Target, a bacterial bAvd family protein of a diversity-generating retroelement: MAAIKSFRGLIVYKKAFELACIIYEVTRSFPKEEMFSLTDQIRRSSRSICSNLAEAWGRKIYPKVFVNKLSDALAEQMETEVWLDFCVRHHYIDNVTYTTLIDEYGEISRMLTAMLKNPEKFSRKPAGPMKSTIN

Starting design, a 68-residue minibinder: PPPTPAERLAERRRDHERAREEARRAGADPEDPHSGVPDTPEGREALATYSSSISSLSRALVEYIPER

The site is a mostly helical surface mixing charged target residues, such as Lys14, Glu18 and Glu107, with nonpolar ones, such as Ile11, Ile22 and Val26. The binder covers it with two helices, a connecting loop and a short tail. All structures and outcomes here are computed, not measured. Each round makes replacements in the template, the best design so far.

## Round 1

Q: Binder Ile65, in the tail, rests on target Val26. Does I65L favour or disfavour binding?

A: It is predicted to favour binding, and the variant becomes the template. Leu65 keeps Val26 and also reaches target Glu25, probably because leucine branches farther from the backbone.

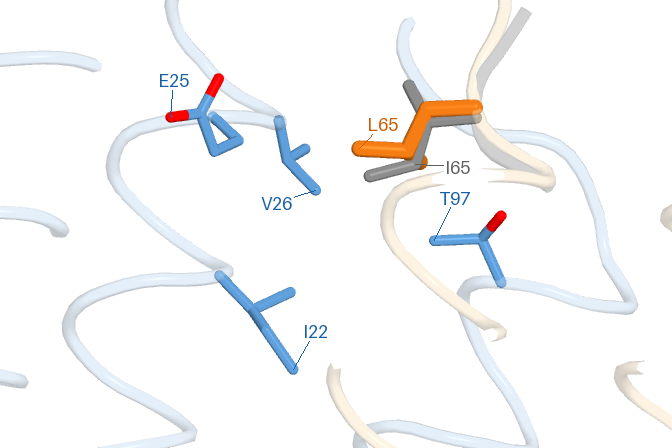
I65L near target Glu25 and Val26, with the old side chain gray, the new one orange and the target blue. Only one of the repeated predictions is pictured each time, with dashes for its possible hydrogen bonds; a bond that most other predictions lack is treated as absent in the text.

## Round 2

Q: Binder Ser51, on the second helix, hydrogen-bonds to target Lys14. Is S51A favourable or unfavourable?

A: Neither; the prediction looks neutral, so the template stands. Ala51 trades hydrogen bonding for packing against Lys14, suggesting that the hydroxyl is dispensable.

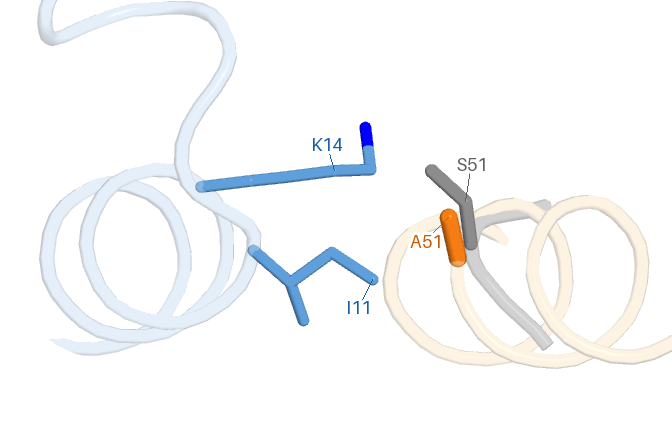
S51A near target Ile11 and Lys14.

## Round 3

Q: Along that helix, binder Ser55 hydrogen-bonds to target Lys14, while binder Ser58 bonds to target Glu18 and touches Ile22. Do S55T and S58Q strengthen, weaken or preserve binding?

A: They weaken it, by this estimate. Thr55 keeps its bond, but Gln58 only packs against Glu18 and Ile22. Glutamine may be too long to bond here, though either replacement could be responsible.

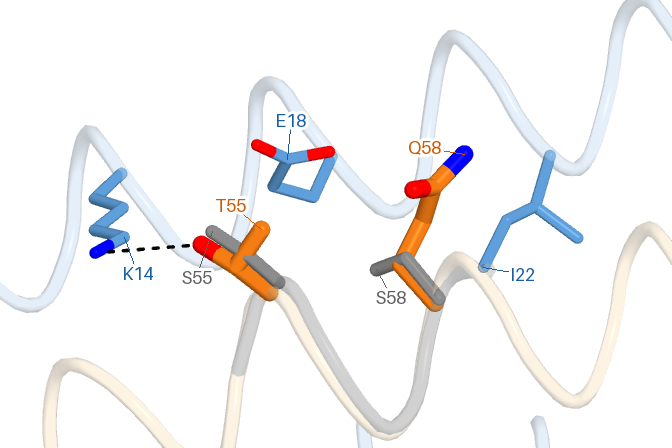
S55T and S58Q near target Lys14, Glu18 and Ile22.

## Round 4

Q: Binder His34, in the connecting loop, leans on target Lys121. Does H34A improve or worsen binding?

A: Neither, in the model, and His34 stays. Ala34 touches target Phe122 instead, so one modest contact may substitute for another.

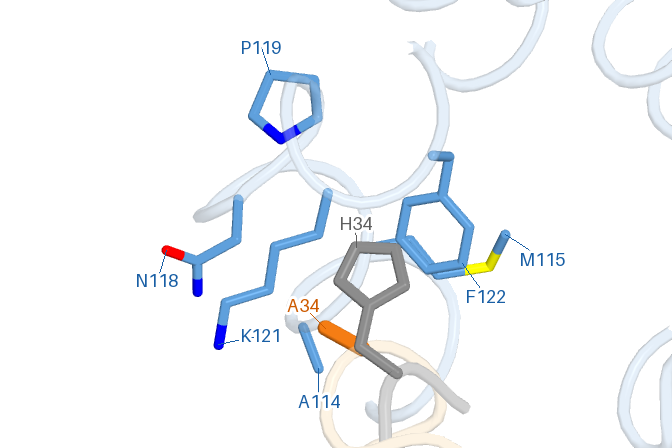
H34A near target Lys121 and Phe122.

## Round 5

Q: Binder loop residue Asp39 grazes target Met1, and binder Val62, on the second helix, grazes target Ile22 and Glu25. Would you keep or drop D39M with V62S?

A: Drop it; predicted binding suffers badly, and no reliable pose emerges. Such faint contacts cannot explain this. Serine's weaker helix preference or the lost aspartate might unsettle the binder itself.

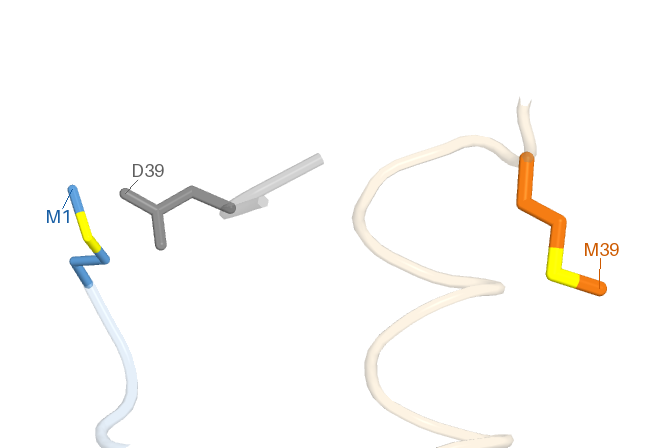
D39M near target Met1, laid onto the template's pose.

## Round 6

Q: Binder Arg13, on the first helix, forms a salt bridge with target Asp103 and hydrogen-bonds to Thr99 and Thr100. Does R13I favour or disfavour binding?

A: It strongly disfavours predicted binding. Ile13 finds no stable partner, and the binder shifts. Arginine's reach and charge probably anchor this helix, and isoleucine offers neither.

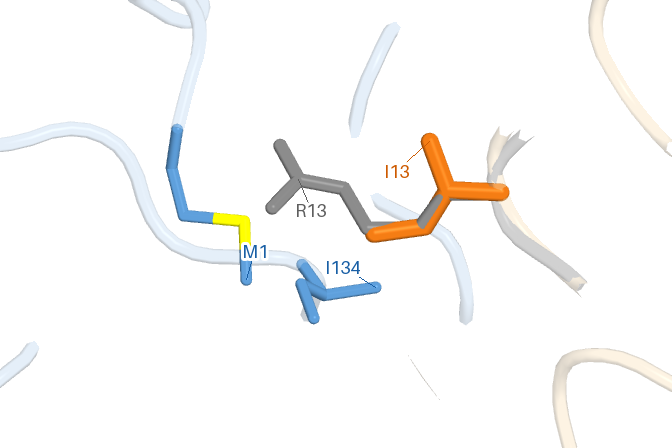
R13I with target Met1 and Ile134, the old binder laid onto the new pose.

## Round 7

Q: In the binder's loop, Pro30 brushes target Glu107 and Met111, while Pro33 lies against target Met111, Met115 and Phe122. Are P30Q and P33S favourable or unfavourable?

A: Neither; they look neutral in the model and are not adopted. Gln30 makes no lasting contact, while Ser33 touches target Leu10 and Ile11 and bonds to the latter's backbone. This may offset binder Glu31 losing its salt bridge to target Arg110.

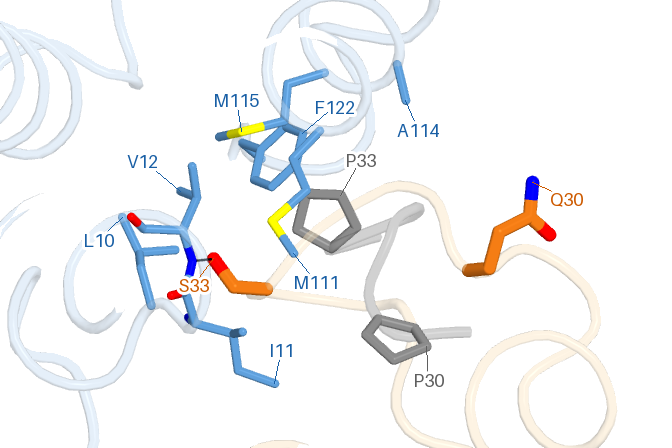
P30Q and P33S near target Leu10, Ile11 and Met111.

## Round 8

Q: Binder Leu9, on the first helix, only skims target Val96 and Thr100. Does L9I strengthen, weaken or preserve binding?

A: It weakens it, by this estimate. Ile9 packs against Val96, but binder Arg13 loses its hydrogen bond to Thr100. Branching beside the backbone may disturb how the helix sits.

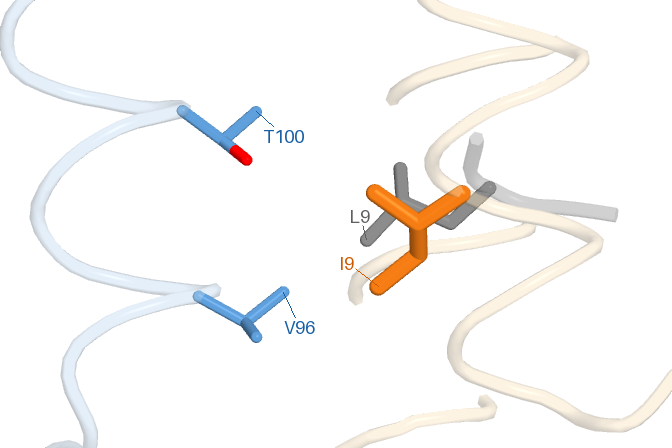
L9I near target Val96 and Thr100.

## Round 9

Q: Binder Tyr50, on the second helix, packs against target Ile11, Glu107 and Met111 and hydrogen-bonds to Lys15 and Glu107. Does Y50K improve or worsen binding?

A: It worsens predicted binding sharply, leaving no trustworthy pose. Tyrosine probably suits this mixed patch by offering both a ring and a hydroxyl. Lysine lacks both and could repel target Lys15.

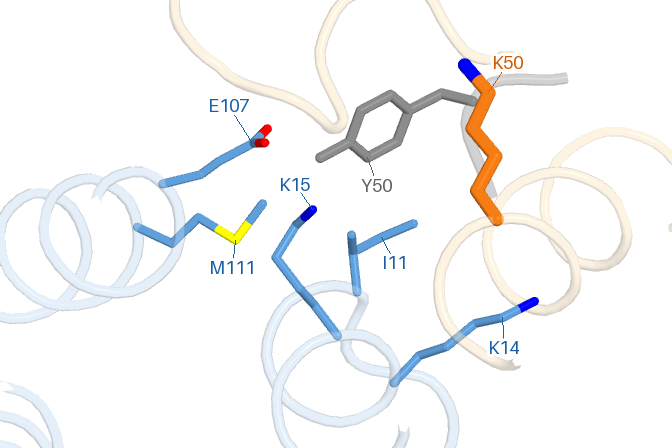
Y50K near target Ile11, Lys15, Glu107 and Met111, laid onto the template's pose.

## Round 10

Q: Binder Gly36, in the loop, has no consistent contact, and binder Val62 just reaches target Ile22 and Glu25. Would you keep or drop G36E with V62I?

A: Keep it; predicted binding improves, and both replacements enter the template. Glu36 rests on target Met1, Ile62 packs against Ile22, and binder Ser35 gains target Trp57. A steadier loop or fuller nonpolar packing could explain the gain; the pair leaves this open.

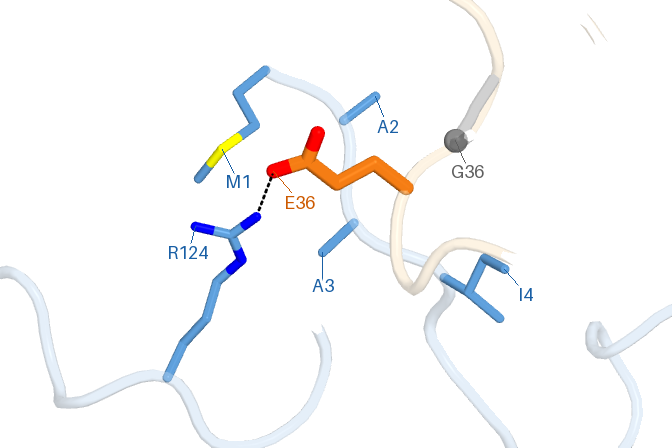
G36E near target Met1, Ala2 and Ile4.

## Round 11

Q: Binder Glu36 now sits against target Met1. Does E36F favour or disfavour binding?

A: The model says it disfavours binding. Phe36 reaches target Ile4, Leu10, Met115 and Phe122, but binder Ser35 loses its backbone bond to Ile4, and binder Asp32 its salt bridge to target Lys121. Accommodating the ring seems to pull the loop out of place.

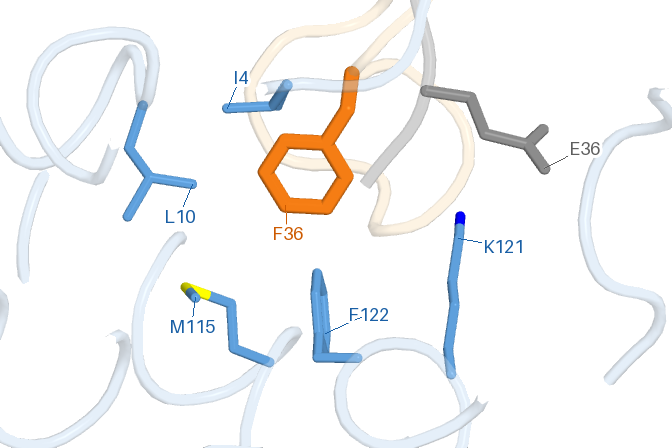
E36F near target Ile4, Leu10, Met115 and Phe122, the old binder laid onto the new pose.

## Round 12

Q: Binder Glu31 forms a salt bridge with target Arg110 and touches the like-charged Glu107; binder Leu65 covers target Glu25 and Val26. Are E31D and L65I favourable or unfavourable?

A: Unfavourable, as predicted here. Asp31 keeps the salt bridge but leaves Glu107, and Ile65 lets go of Glu25. Reversing round 1's replacement plausibly contributes.

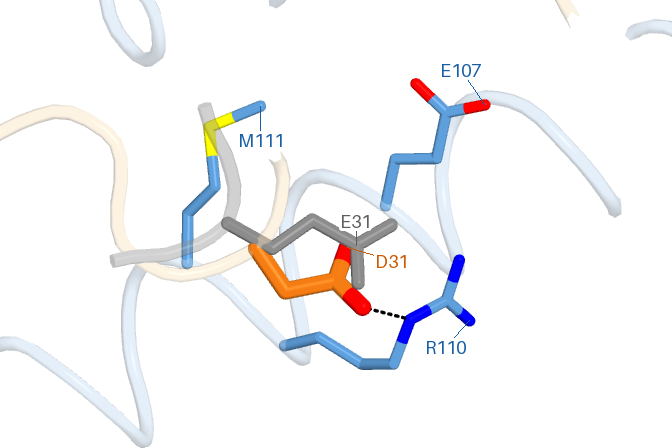
E31D near target Glu107 and Arg110.

## Round 13

Q: Binder Arg20, on the first helix, forms a salt bridge with target Glu107. Does R20L strengthen, weaken or preserve binding?

A: It weakens it, by this estimate. Leu20 hardly reaches Glu107, and binder Ser35 loses several contacts. Although binder His16 gains a hydrogen bond to Glu107, that apparently cannot replace the charge pair.

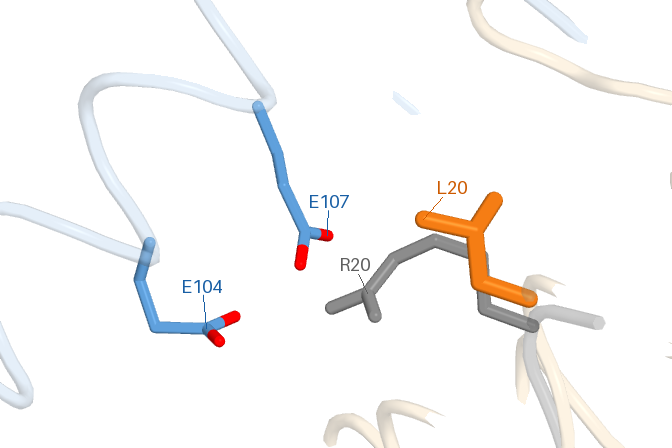
R20L near target Glu104 and Glu107.

## Round 14

Q: Binder His34 now hydrogen-bonds to target Lys121. Binder Leu61, on the second helix, nestles among target Ile22, Thr97, Thr100 and Leu101. Do H34A and L61F improve or worsen binding?

A: They worsen it in the model. Phe61 keeps the same neighbours, while Ala34 trades Lys121 for target Phe122. The lost hydrogen bond may matter, but this pair cannot separate it from the larger ring's effect.

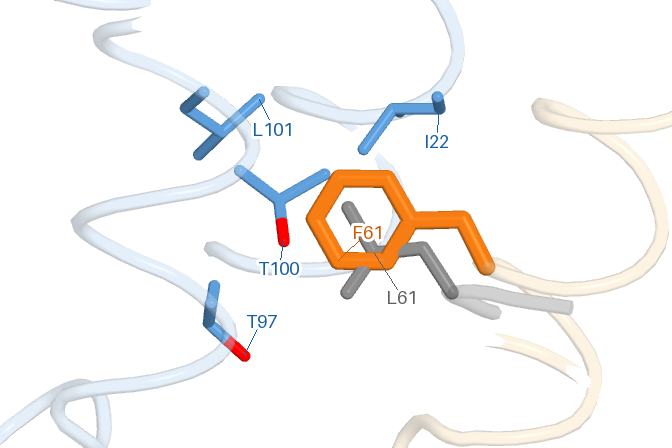
L61F near target Ile22, Thr97, Thr100 and Leu101.

## Round 15

Q: With binder His34 still bonded to target Lys121, would you keep or drop H34A alone?

A: Drop it; predicted binding suffers. Ala34 scarcely touches Lys121, binder Asp32 loses its salt bridge there, and binder Ser35 releases target Ile4 and Trp57. The same replacement is neutral in round 4, where histidine only packs, so its value seems to depend on the surrounding loop.

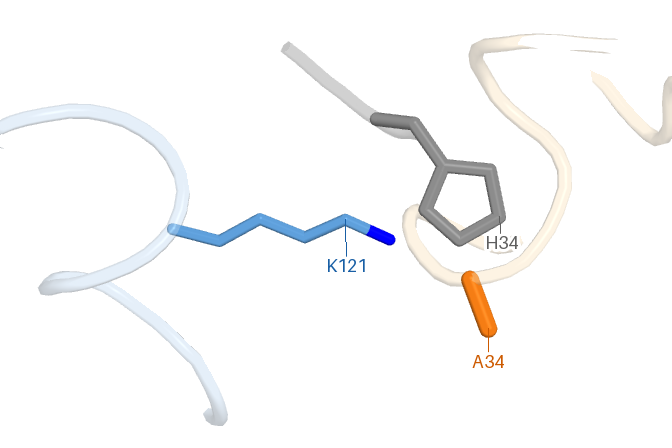
H34A near target Lys121, the old binder laid onto the new pose.

## Round 16

Q: Binder Glu36 touches target Met1, and binder Val37 pairs backbone to backbone with target Ala2. Do E36Q and V37I favour or disfavour binding?

A: They are expected to disfavour it. Gln36 moves to target Ile11 and Ile37 to Met1, while the backbone bonds to target Ala2 and Ile4 disappear. Even these conservative replacements appear to misalign the loop, though neither can be singled out.

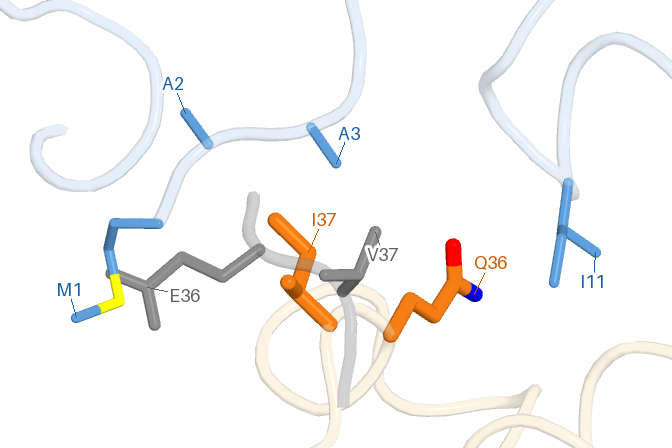
E36Q and V37I near target Met1, Ala2 and Ile11, the old binder laid onto the new pose.

## Round 17

Q: Binder Tyr64, late in the second helix, hydrogen-bonds to target Asp94 and packs against it and Val96. Is Y64R favourable or unfavourable?

A: Unfavourable, according to the model. Arg64 forms a salt bridge with Asp94, keeps Val96 and bonds to target Thr97, yet binder Ser51 loses its bonds to target Lys14. The local contacts do not explain the decline; perhaps the ring seats the helix better.

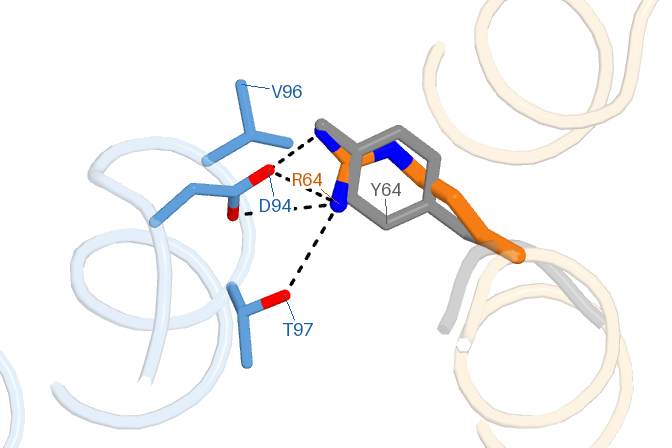
Y64R near target Asp94, Val96 and Thr97.

## Round 18

Q: Binder Glu31 pairs with target Arg110. Binder Ser35 bonds to the backbones of target Ile4 and Lys121 and touches Trp57 and Phe122. Do E31D and S35T strengthen, weaken or preserve binding?

A: They preserve it, by this estimate, and the template is unchanged. Asp31 retains the salt bridge, while Thr35 merely packs against Lys121. New contacts from binder His16 to target Glu104 and Glu107 may compensate.

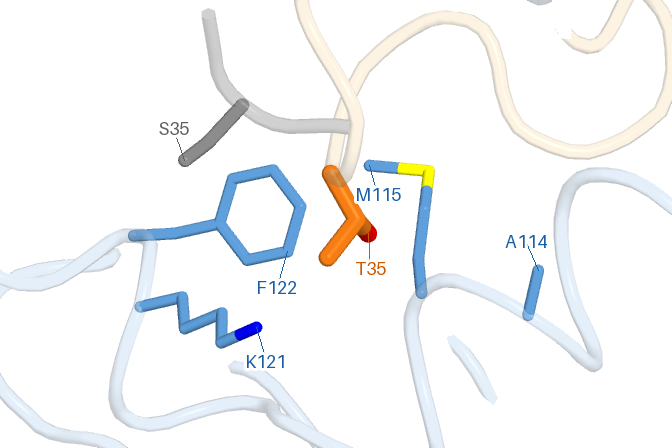
S35T near target Lys121 and Phe122, the old binder laid onto the new pose.

## Round 19

Q: Binder Ser35 touches target Ile4, Trp57, Lys121 and Phe122, and binder Leu65 covers target Glu25 and Val26. Do S35L and L65I improve or worsen binding?

A: They worsen predicted binding. Leu35 keeps most partners and adds target Lys60, but cannot bond to Lys121's backbone. Ile65 and binder Arg68 both stop packing against Glu25, as in round 12. This again suggests a preference for Leu65, without clearing S35L.

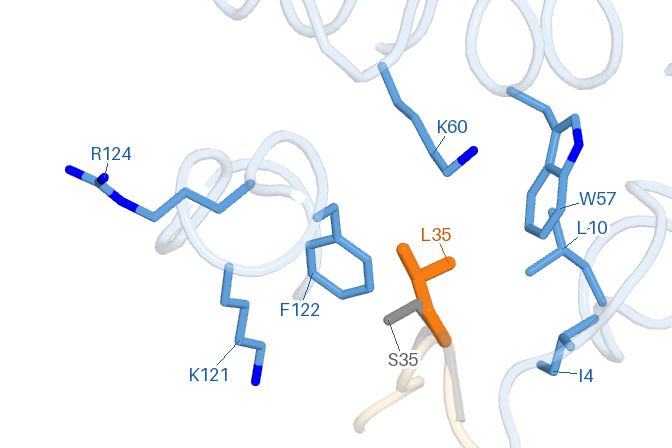
S35L near target Ile4, Trp57, Lys60 and Phe122.

## What this target wants

The best design comes from round 10, carries G36E, V62I and I65L, and is predicted to bind better than the start: PPPTPAERLAERRRDHERAREEARRAGADPEDPHSEVPDTPEGREALATYSSSISSLSRALIEYLPER

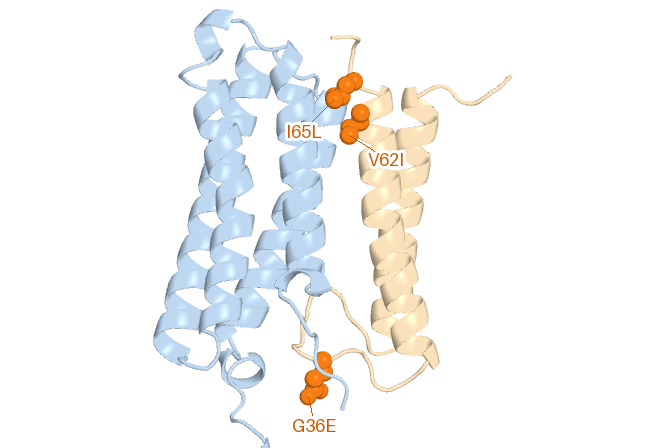
The final complex, with the target pale blue, the binder pale orange and side chains that differ from the start as orange spheres.

The predictions favour long, positive side chains at binder positions 13 and 20, facing target Asp103 and Glu107. They favour tyrosine at binder 50, over target Ile11 and Met111, and at binder 64, beside target Asp94. Around target Ile22 and Val26, the preferred design presents aliphatic Leu61, Ile62 and Leu65, with only Leu65's benefit shown in isolation.

In the binder's loop, the predictions favour keeping His34 against target Lys121 and Glu36 beside target Met1, with the neighbouring backbone paired to the target's N-terminus. Binder Ser51 tolerates alanine, and positions 30, 31, 33 and 35 accept some paired changes.

The predictions argue against nonpolar replacements for the two arginines, positive replacements for the two tyrosines, isoleucine at binder 9, phenylalanine at binder 36, and D39M combined with V62S. A new local contact is no assurance of better predicted binding when others are lost elsewhere.